The target is DEKNAAC104042 from Brettanomyces, possibly a single domain of that protein: MPFTTTLATTIVPDFQILLTVPTNSDAHTIPITLHVSKEGANTKLGAYVYSIVDTRRSERTVYQSLLNNSDEESVDLAKKLGTLVSRRYSVPSYVSVSGEVGIEEYLPMSREVIRVIEEQGMS

The starting design is an 86-residue minibinder: MEDYRRRAREVRERYGDMAWLIASTYLDTLEKLERLERAAARNPEAAEKYRRILELREEVEEIYRELKEEYGEDAAYRILEELARQ

Folding the sequences together gives this model.
Amino acid sequence: MPFTTTLATTIVPDFQILLTVPTNSDAHTIPITLHVSKEGANTKLGAYVYSIVDTRRSERTVYQSLLNNSDEESVDLAKKLGTLVSRRYSVPSYVSVSGEVGIEEYLPMSREVIRVIEEQGMS
Amino acid sequence: MEDYRRRAREVRERYGDMAWLIASTYLDTLEKLERLERAAARNPEAAEKYRRILELREEVEEIYRELKEEYGEDAAYRILEELARQ
């Protein structure tokens, strides 16, 4: 199996995380997808960000494209999560954030995302 | 730009990716707050901006508290100082 899709249970109430993580040695070519929803699958379409990292240079610059615009907070969070995931694991990522995600939720949620990805064998 | 990227890398290497995430969010939110405060000073009758200023002040305090709770007060200060240097 080249990848696994995981629906993670978050310790933050009312959030759902849908995560797709590559499971083989070619993980750096298969992107991580991350969808965060506060109000379930029926919320309006939120921010959607594509991120890639330039692994040929020591700076490891992340380049991002906004695939769907939204409110400033959701876009900022999607960009930060995309930067985190793509830089940490050296893979492309697709990140969406929909619903109202506050500061008290997004930091624990970010820790949960890292935990789930690393349970799938990425580090 | 290049100096910031180097300092961000050092923060990530010394304190981890989460420290970078929390600290950069604090600094970005503080910048938004300062911009809005300057705009409100130029037009003090804009009630909408005043309400947003109060919201951003609360967010800044909450993010700083999270950084402090995770890393301790001394490390939180050092992380922010390092990342904010010009």

The site is mostly helical. One stretch of the target runs from the acidic E72, E73 and D76, through K80, T83 and L84, to the basic R87 and R88. Another presents the largely nonpolar I103, Y106 and L107, alongside E104, S110 and R111. The binder meets this surface mainly with helices 2 and 3. All structures and outcomes here come from computation, and none is measured experimentally. Each candidate makes one replacement in the incumbent, the best design so far, and is compared with it.

The first candidate is T25->W in helix 2, where the threonine rests against target Y106. Against the target, this variant is predicted to perform worse than the incumbent. It cannot be placed reliably on the target, so its contacts are unknown. A plausible reading is that the bulky indole ring does not fit a space that holds a threonine. T25 stays.

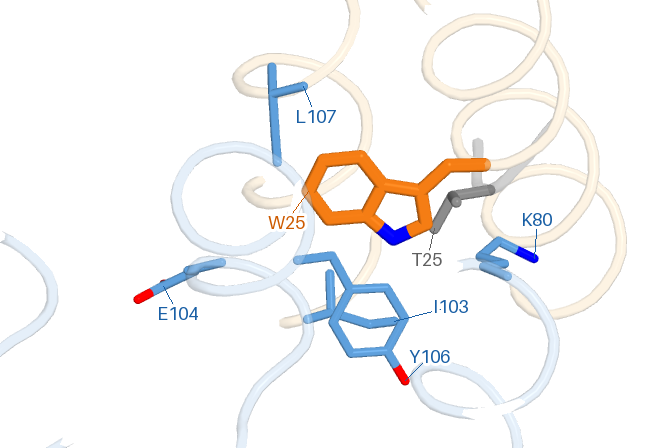
T25->W is shown with the old side chain in gray, the new one in orange, and target K80, I103, E104, Y106 and L107 in blue. Each close-up shows one of several predicted models, with close polar atoms joined by dashes; the text goes by what most predictions agree on, which may be fewer bonds.

D17->N alters a helix 2 aspartate that touches target L84 and forms a salt bridge, a close pairing of opposite charges, with target R88. The replacement is predicted to disfavor complex formation, and no dependable bound arrangement emerges. Asparagine has nearly the shape of aspartate but no charge, which suggests that the charge is what matters beside the target's arginine. D17 is kept.

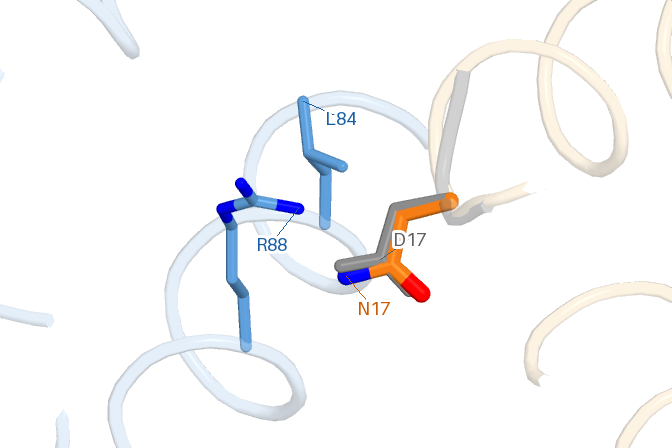
D17->N is overlaid on the earlier design's pose, beside target L84 and R88.

W20->Y changes a helix 2 tryptophan that lies against target T83. In the modelled complex, this is roughly an affinity-neutral change. The tyrosine makes no consistent contact with the target, so the contact with T83 seems dispensable, at least when another aromatic ring fills the position. With nothing gained, the incumbent stands.

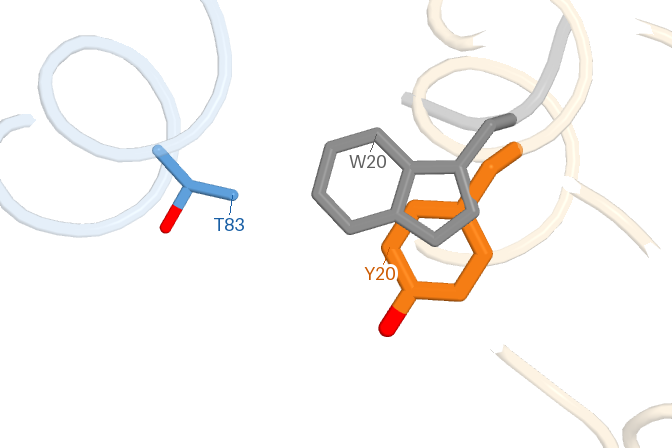
W20->Y is shown with target T83.

Further along helix 2, K32->R replaces a lysine that is salt-bridged to target D76. The replacement is predicted to strengthen binding to the target. The arginine keeps that bridge and also lies against target E72 and E73. Elsewhere, binder R35 gains a salt bridge to target E72, while binder D28 comes near the like-charged target D76 and binder T25 loses touch with target Y106. Arginine's longer reach and broad, flat charged group probably suit this acidic cluster better than lysine's compact tip. This candidate becomes the incumbent.

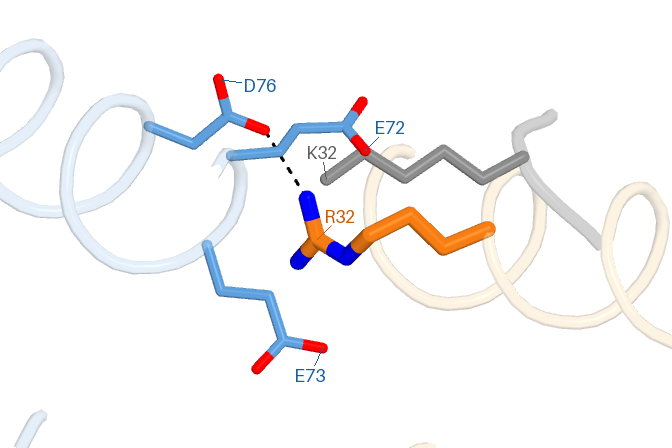
K32->R is shown with target E72, E73 and D76.

In helix 3, R52->P replaces an arginine that pairs with target E73. Applied to this binder, it is predicted to yield a far looser binder of the target, with no trustworthy placement in the complex. Proline removes the charge, and it also lacks the backbone NH that a helix uses for hydrogen bonding, so it may distort helix 3 as well. R52 remains.

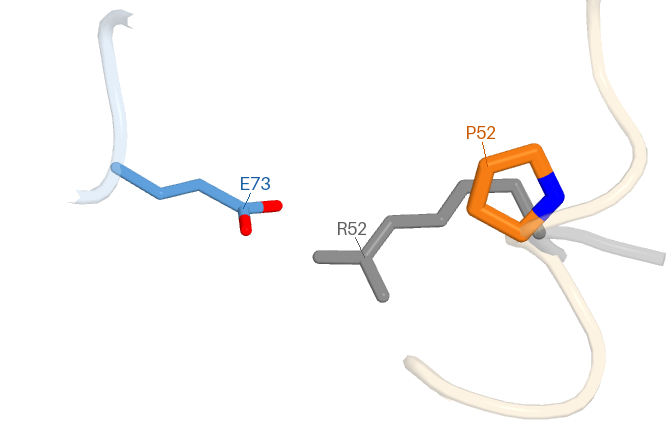
R52->P is overlaid on the earlier design's pose, beside target E73.

W20->T returns to the helix 2 tryptophan, which in the current incumbent touches target K80 and T83. Given this replacement, the binder is expected to bind the target worse. Threonine makes no lasting target contact, but neither does the tolerated tyrosine, so lost contact alone does not explain the result. A large aromatic side chain may support local packing in a way that a small one cannot, and threonine's branching near the backbone is less suited to helices. W20 is retained.

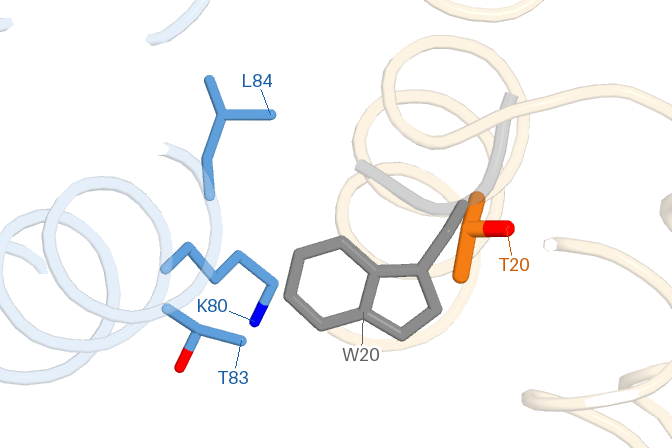
W20->T is shown with target K80, T83 and L84.

E62->D shortens a helix 3 glutamate that touches target I103 and E104, with its negative charge close to that of E104. The variant is computed to perform on par with the incumbent. The aspartate gives up the packing and remains near target E104, while binder L21 picks up contact with target L107. The charge mismatch persists and the packing changes may offset each other. The replacement is not carried forward.

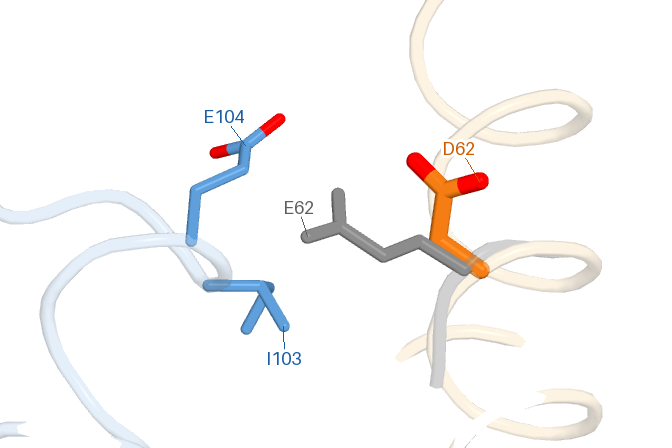
E62->D is shown with target I103 and E104.

In helix 1, R9->Y replaces an arginine that only grazes E59 in a loop of the target. The prediction is that complex formation is left essentially unaffected. The tyrosine does settle against target S58 and E59, but packing on a polar loop at the rim of the site may be worth little. Added contact need not improve a design, and R9 stays.

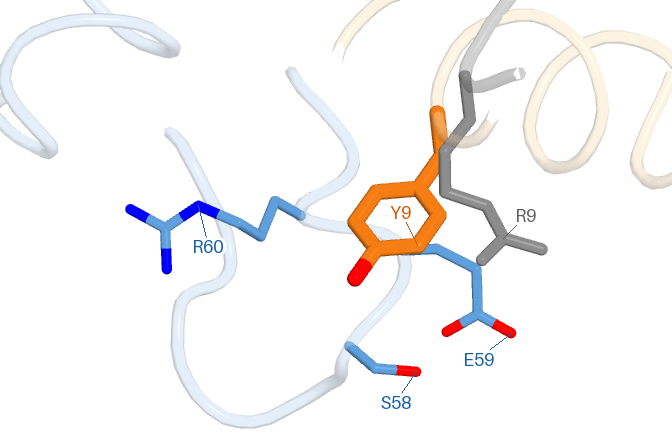
R9->Y is shown with target S58, E59 and R60.

R52->H revisits the helix 3 arginine that bridges to target E73. In the modelled complex, this is an affinity-reducing change. Histidine, shorter and mostly uncharged at neutral pH, finds no stable partner on the target. Together with the proline result, this suggests that a long, positive side chain is useful here and that proline's larger penalty includes a cost to the backbone. The incumbent keeps its arginine.

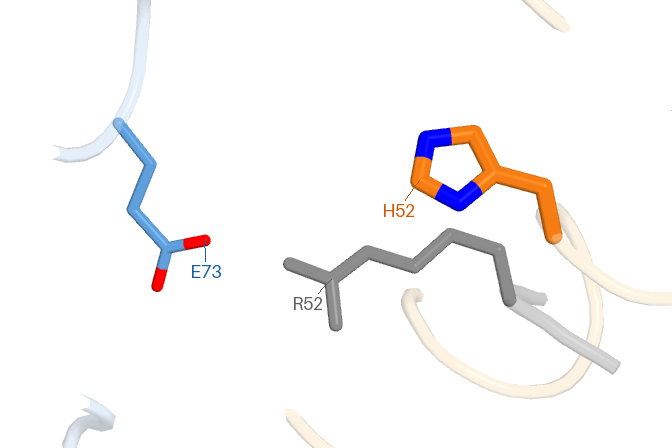
R52->H is shown with target E73.

M18->K changes a helix 2 methionine that nestles against target S110, R111 and I114. The replacement is predicted to weaken binding greatly, and the variant has no well-defined position on the target. Lysine is long and flexible like methionine, but it would bring a positive charge next to target R111 and the nonpolar I114, which probably accounts for the loss. M18 is kept.

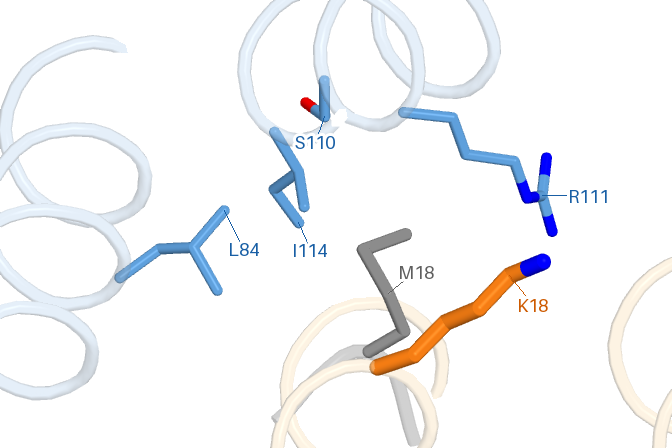
M18->K is overlaid on the earlier design's pose, beside target L84, S110, R111 and I114.

D17->T takes up the helix 2 aspartate again, which now lies against target L84 and R88 and still forms its salt bridge with R88. The replacement is expected to yield a much looser binder of the target, and no bound geometry can be trusted. Both threonine and asparagine remove the charge, which supports the idea that an acid belongs here. Threonine's branched shape may add a further cost, although the two variants are made in different incumbents. D17 stays.

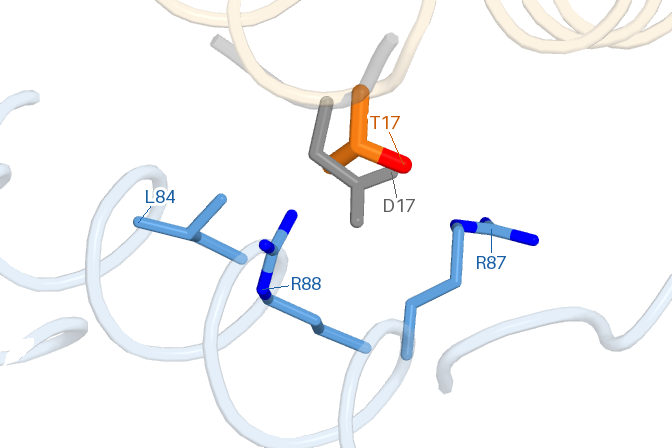
D17->T is overlaid on the earlier design's pose, beside target L84, R87 and R88.

D28->Q replaces a helix 2 aspartate with mixed surroundings: it is salt-bridged to target K80 and sits near the negative target D76. Given glutamine here, the binder is predicted to bind the target far worse. The modelled complex is too uncertain to read contacts from. The attraction to K80 probably outweighs any repulsion from D76, though glutamine's extra length could also contribute. D28 remains.

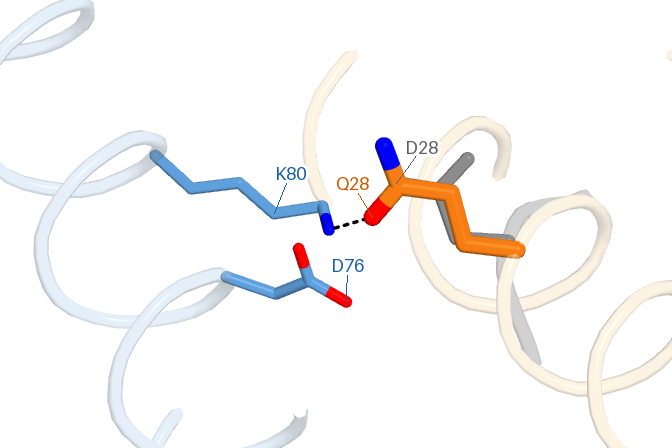
D28->Q is shown with target D76 and K80.

In helix 3, E66->S replaces a glutamate that touches target L107 and forms a salt bridge with target R111. The variant is predicted to perform about as well as the incumbent. Serine loses the bridge and only brushes L107, so salt bridges apparently differ widely in value. Binder E70, which pairs with target R111 in the starting design, may cover for this one. The incumbent is unchanged.

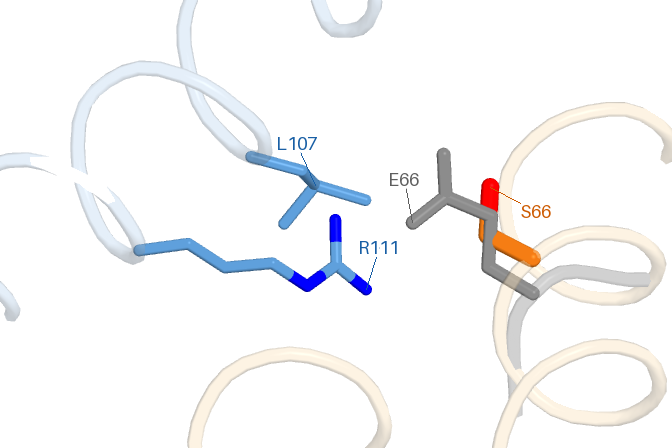
E66->S is shown with target L107 and R111.

E59->L concerns the binder's own E59, in helix 3, which has no persistent target contact in the incumbent. The replacement is predicted to favor complex formation strongly. The leucine packs against target I103 and E104, and contacts shift elsewhere too. Binder R9 now rests on target E59, binder D17 trades target L84 and its bridge to R88 for a bridge to R87, and binder L21 moves from target Y106 to L107. The likely reason for the gain is that leucine covers the nonpolar target I103 while removing a negative charge from the neighborhood of target E104. This candidate, carrying R32 and L59, is the new incumbent.

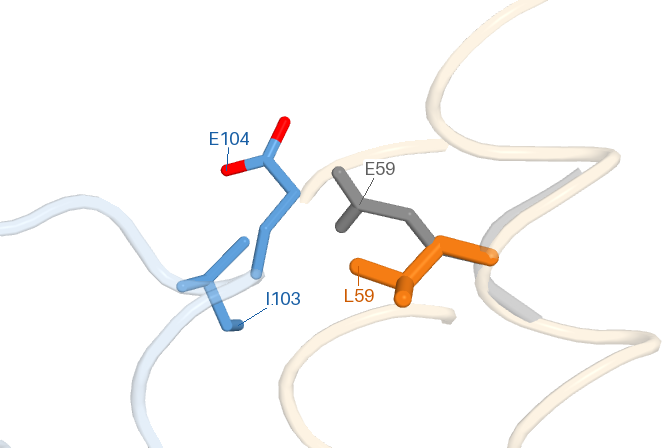
E59->L is shown with target I103 and E104, with the old binder overlaid on the new pose.

One turn away in helix 3, L56->D replaces a leucine that makes only glancing contact with target I103. In the modelled complex, this is a sharply affinity-reducing change. The aspartate holds no regular contact with the target, and binder R32 loses its salt bridge to target D76. Binder M18 shifts from target R111 to S110, and binder L21 from target L107 to L84. These scattered changes suggest that the leucine helps hold the binder's helices in position, a role poorly served by a short, charged side chain. L56 is retained.

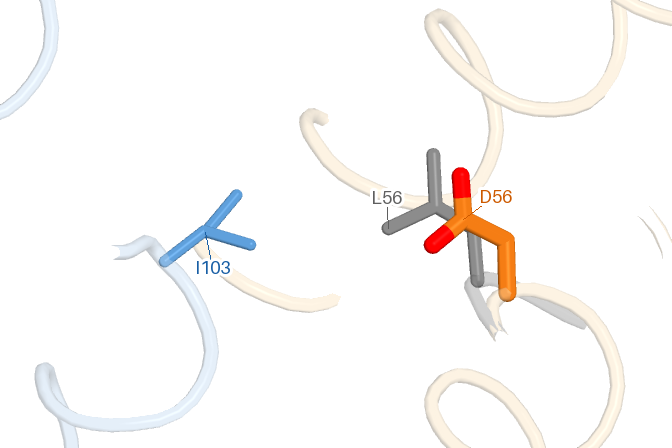
L56->D is shown with target I103.

In helix 1, R12->M replaces an arginine that lies against target R87, positive charge beside positive charge. The replacement is predicted to strengthen binding to the target. Methionine keeps the contact with R87 and adds target T83. Binder R5 gains contact with target T61, and binder D17 leaves target R87 to recover its packing on L84 and its bridge to R88. A flexible, uncharged side chain probably preserves the useful packing without the repulsion. The replacement is carried forward.

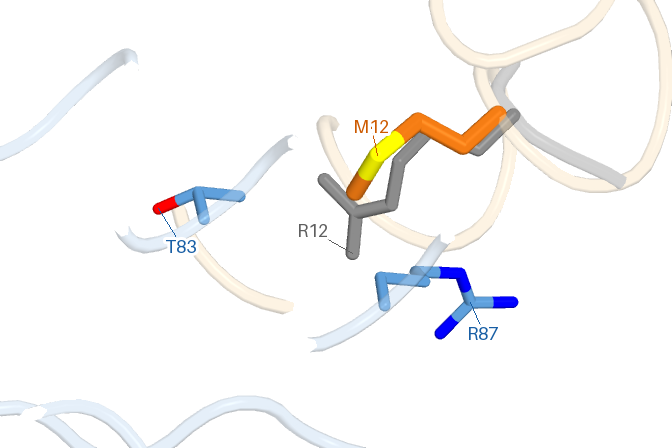
R12->M is shown with target T83 and R87.

The best design overall combines K32->R, E59->L and R12->M. It is predicted to bind far better than the starting design, and its interface is modelled with confidence. Its sequence is: MEDYRRRAREVMERYGDMAWLIASTYLDTLERLERLERAAARNPEAAEKYRRILELRELVEEIYRELKEEYGEDAAYRILEELARQ

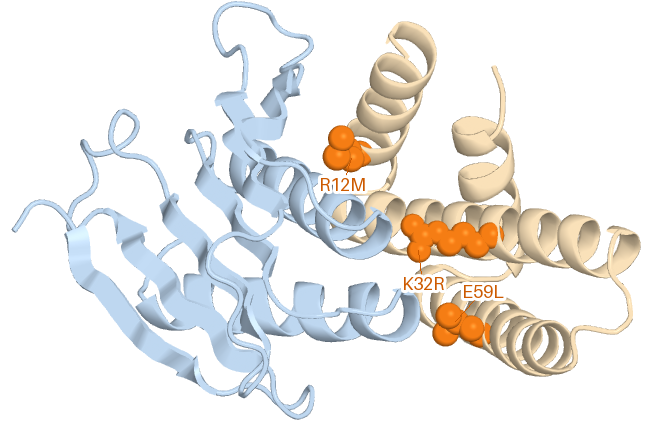
The whole final complex is shown with the target in pale blue, the binder in pale orange, and the side chains that differ from the start as orange spheres.

The predictions favor a binder whose helix 2 follows the target's pattern of charge: aspartate at binder position 17 for target R88, aspartate at 28 for target K80, and arginine at 32 for the target's E72, E73 and D76. On the same helix they prefer methionine to lysine at 18, an aromatic ring to threonine at 20, and threonine to the bulky tryptophan at 25. On the flanking helices, they favor nonpolar side chains where a charge would face its like, with methionine at 12 against target T83 and R87 and, above all, leucine at 59 against target I103 and E104. They also favor keeping arginine at 52, which pairs with target E104 in the final model, and leucine at 56. Binder positions 9, 62 and 66 tolerate the replacements tried. The changes to avoid, by these predictions, are neutralizing binder positions 17 or 28, putting a positive charge at 18 or a negative one at 56, crowding 25, and giving up the arginine at 52, especially for proline.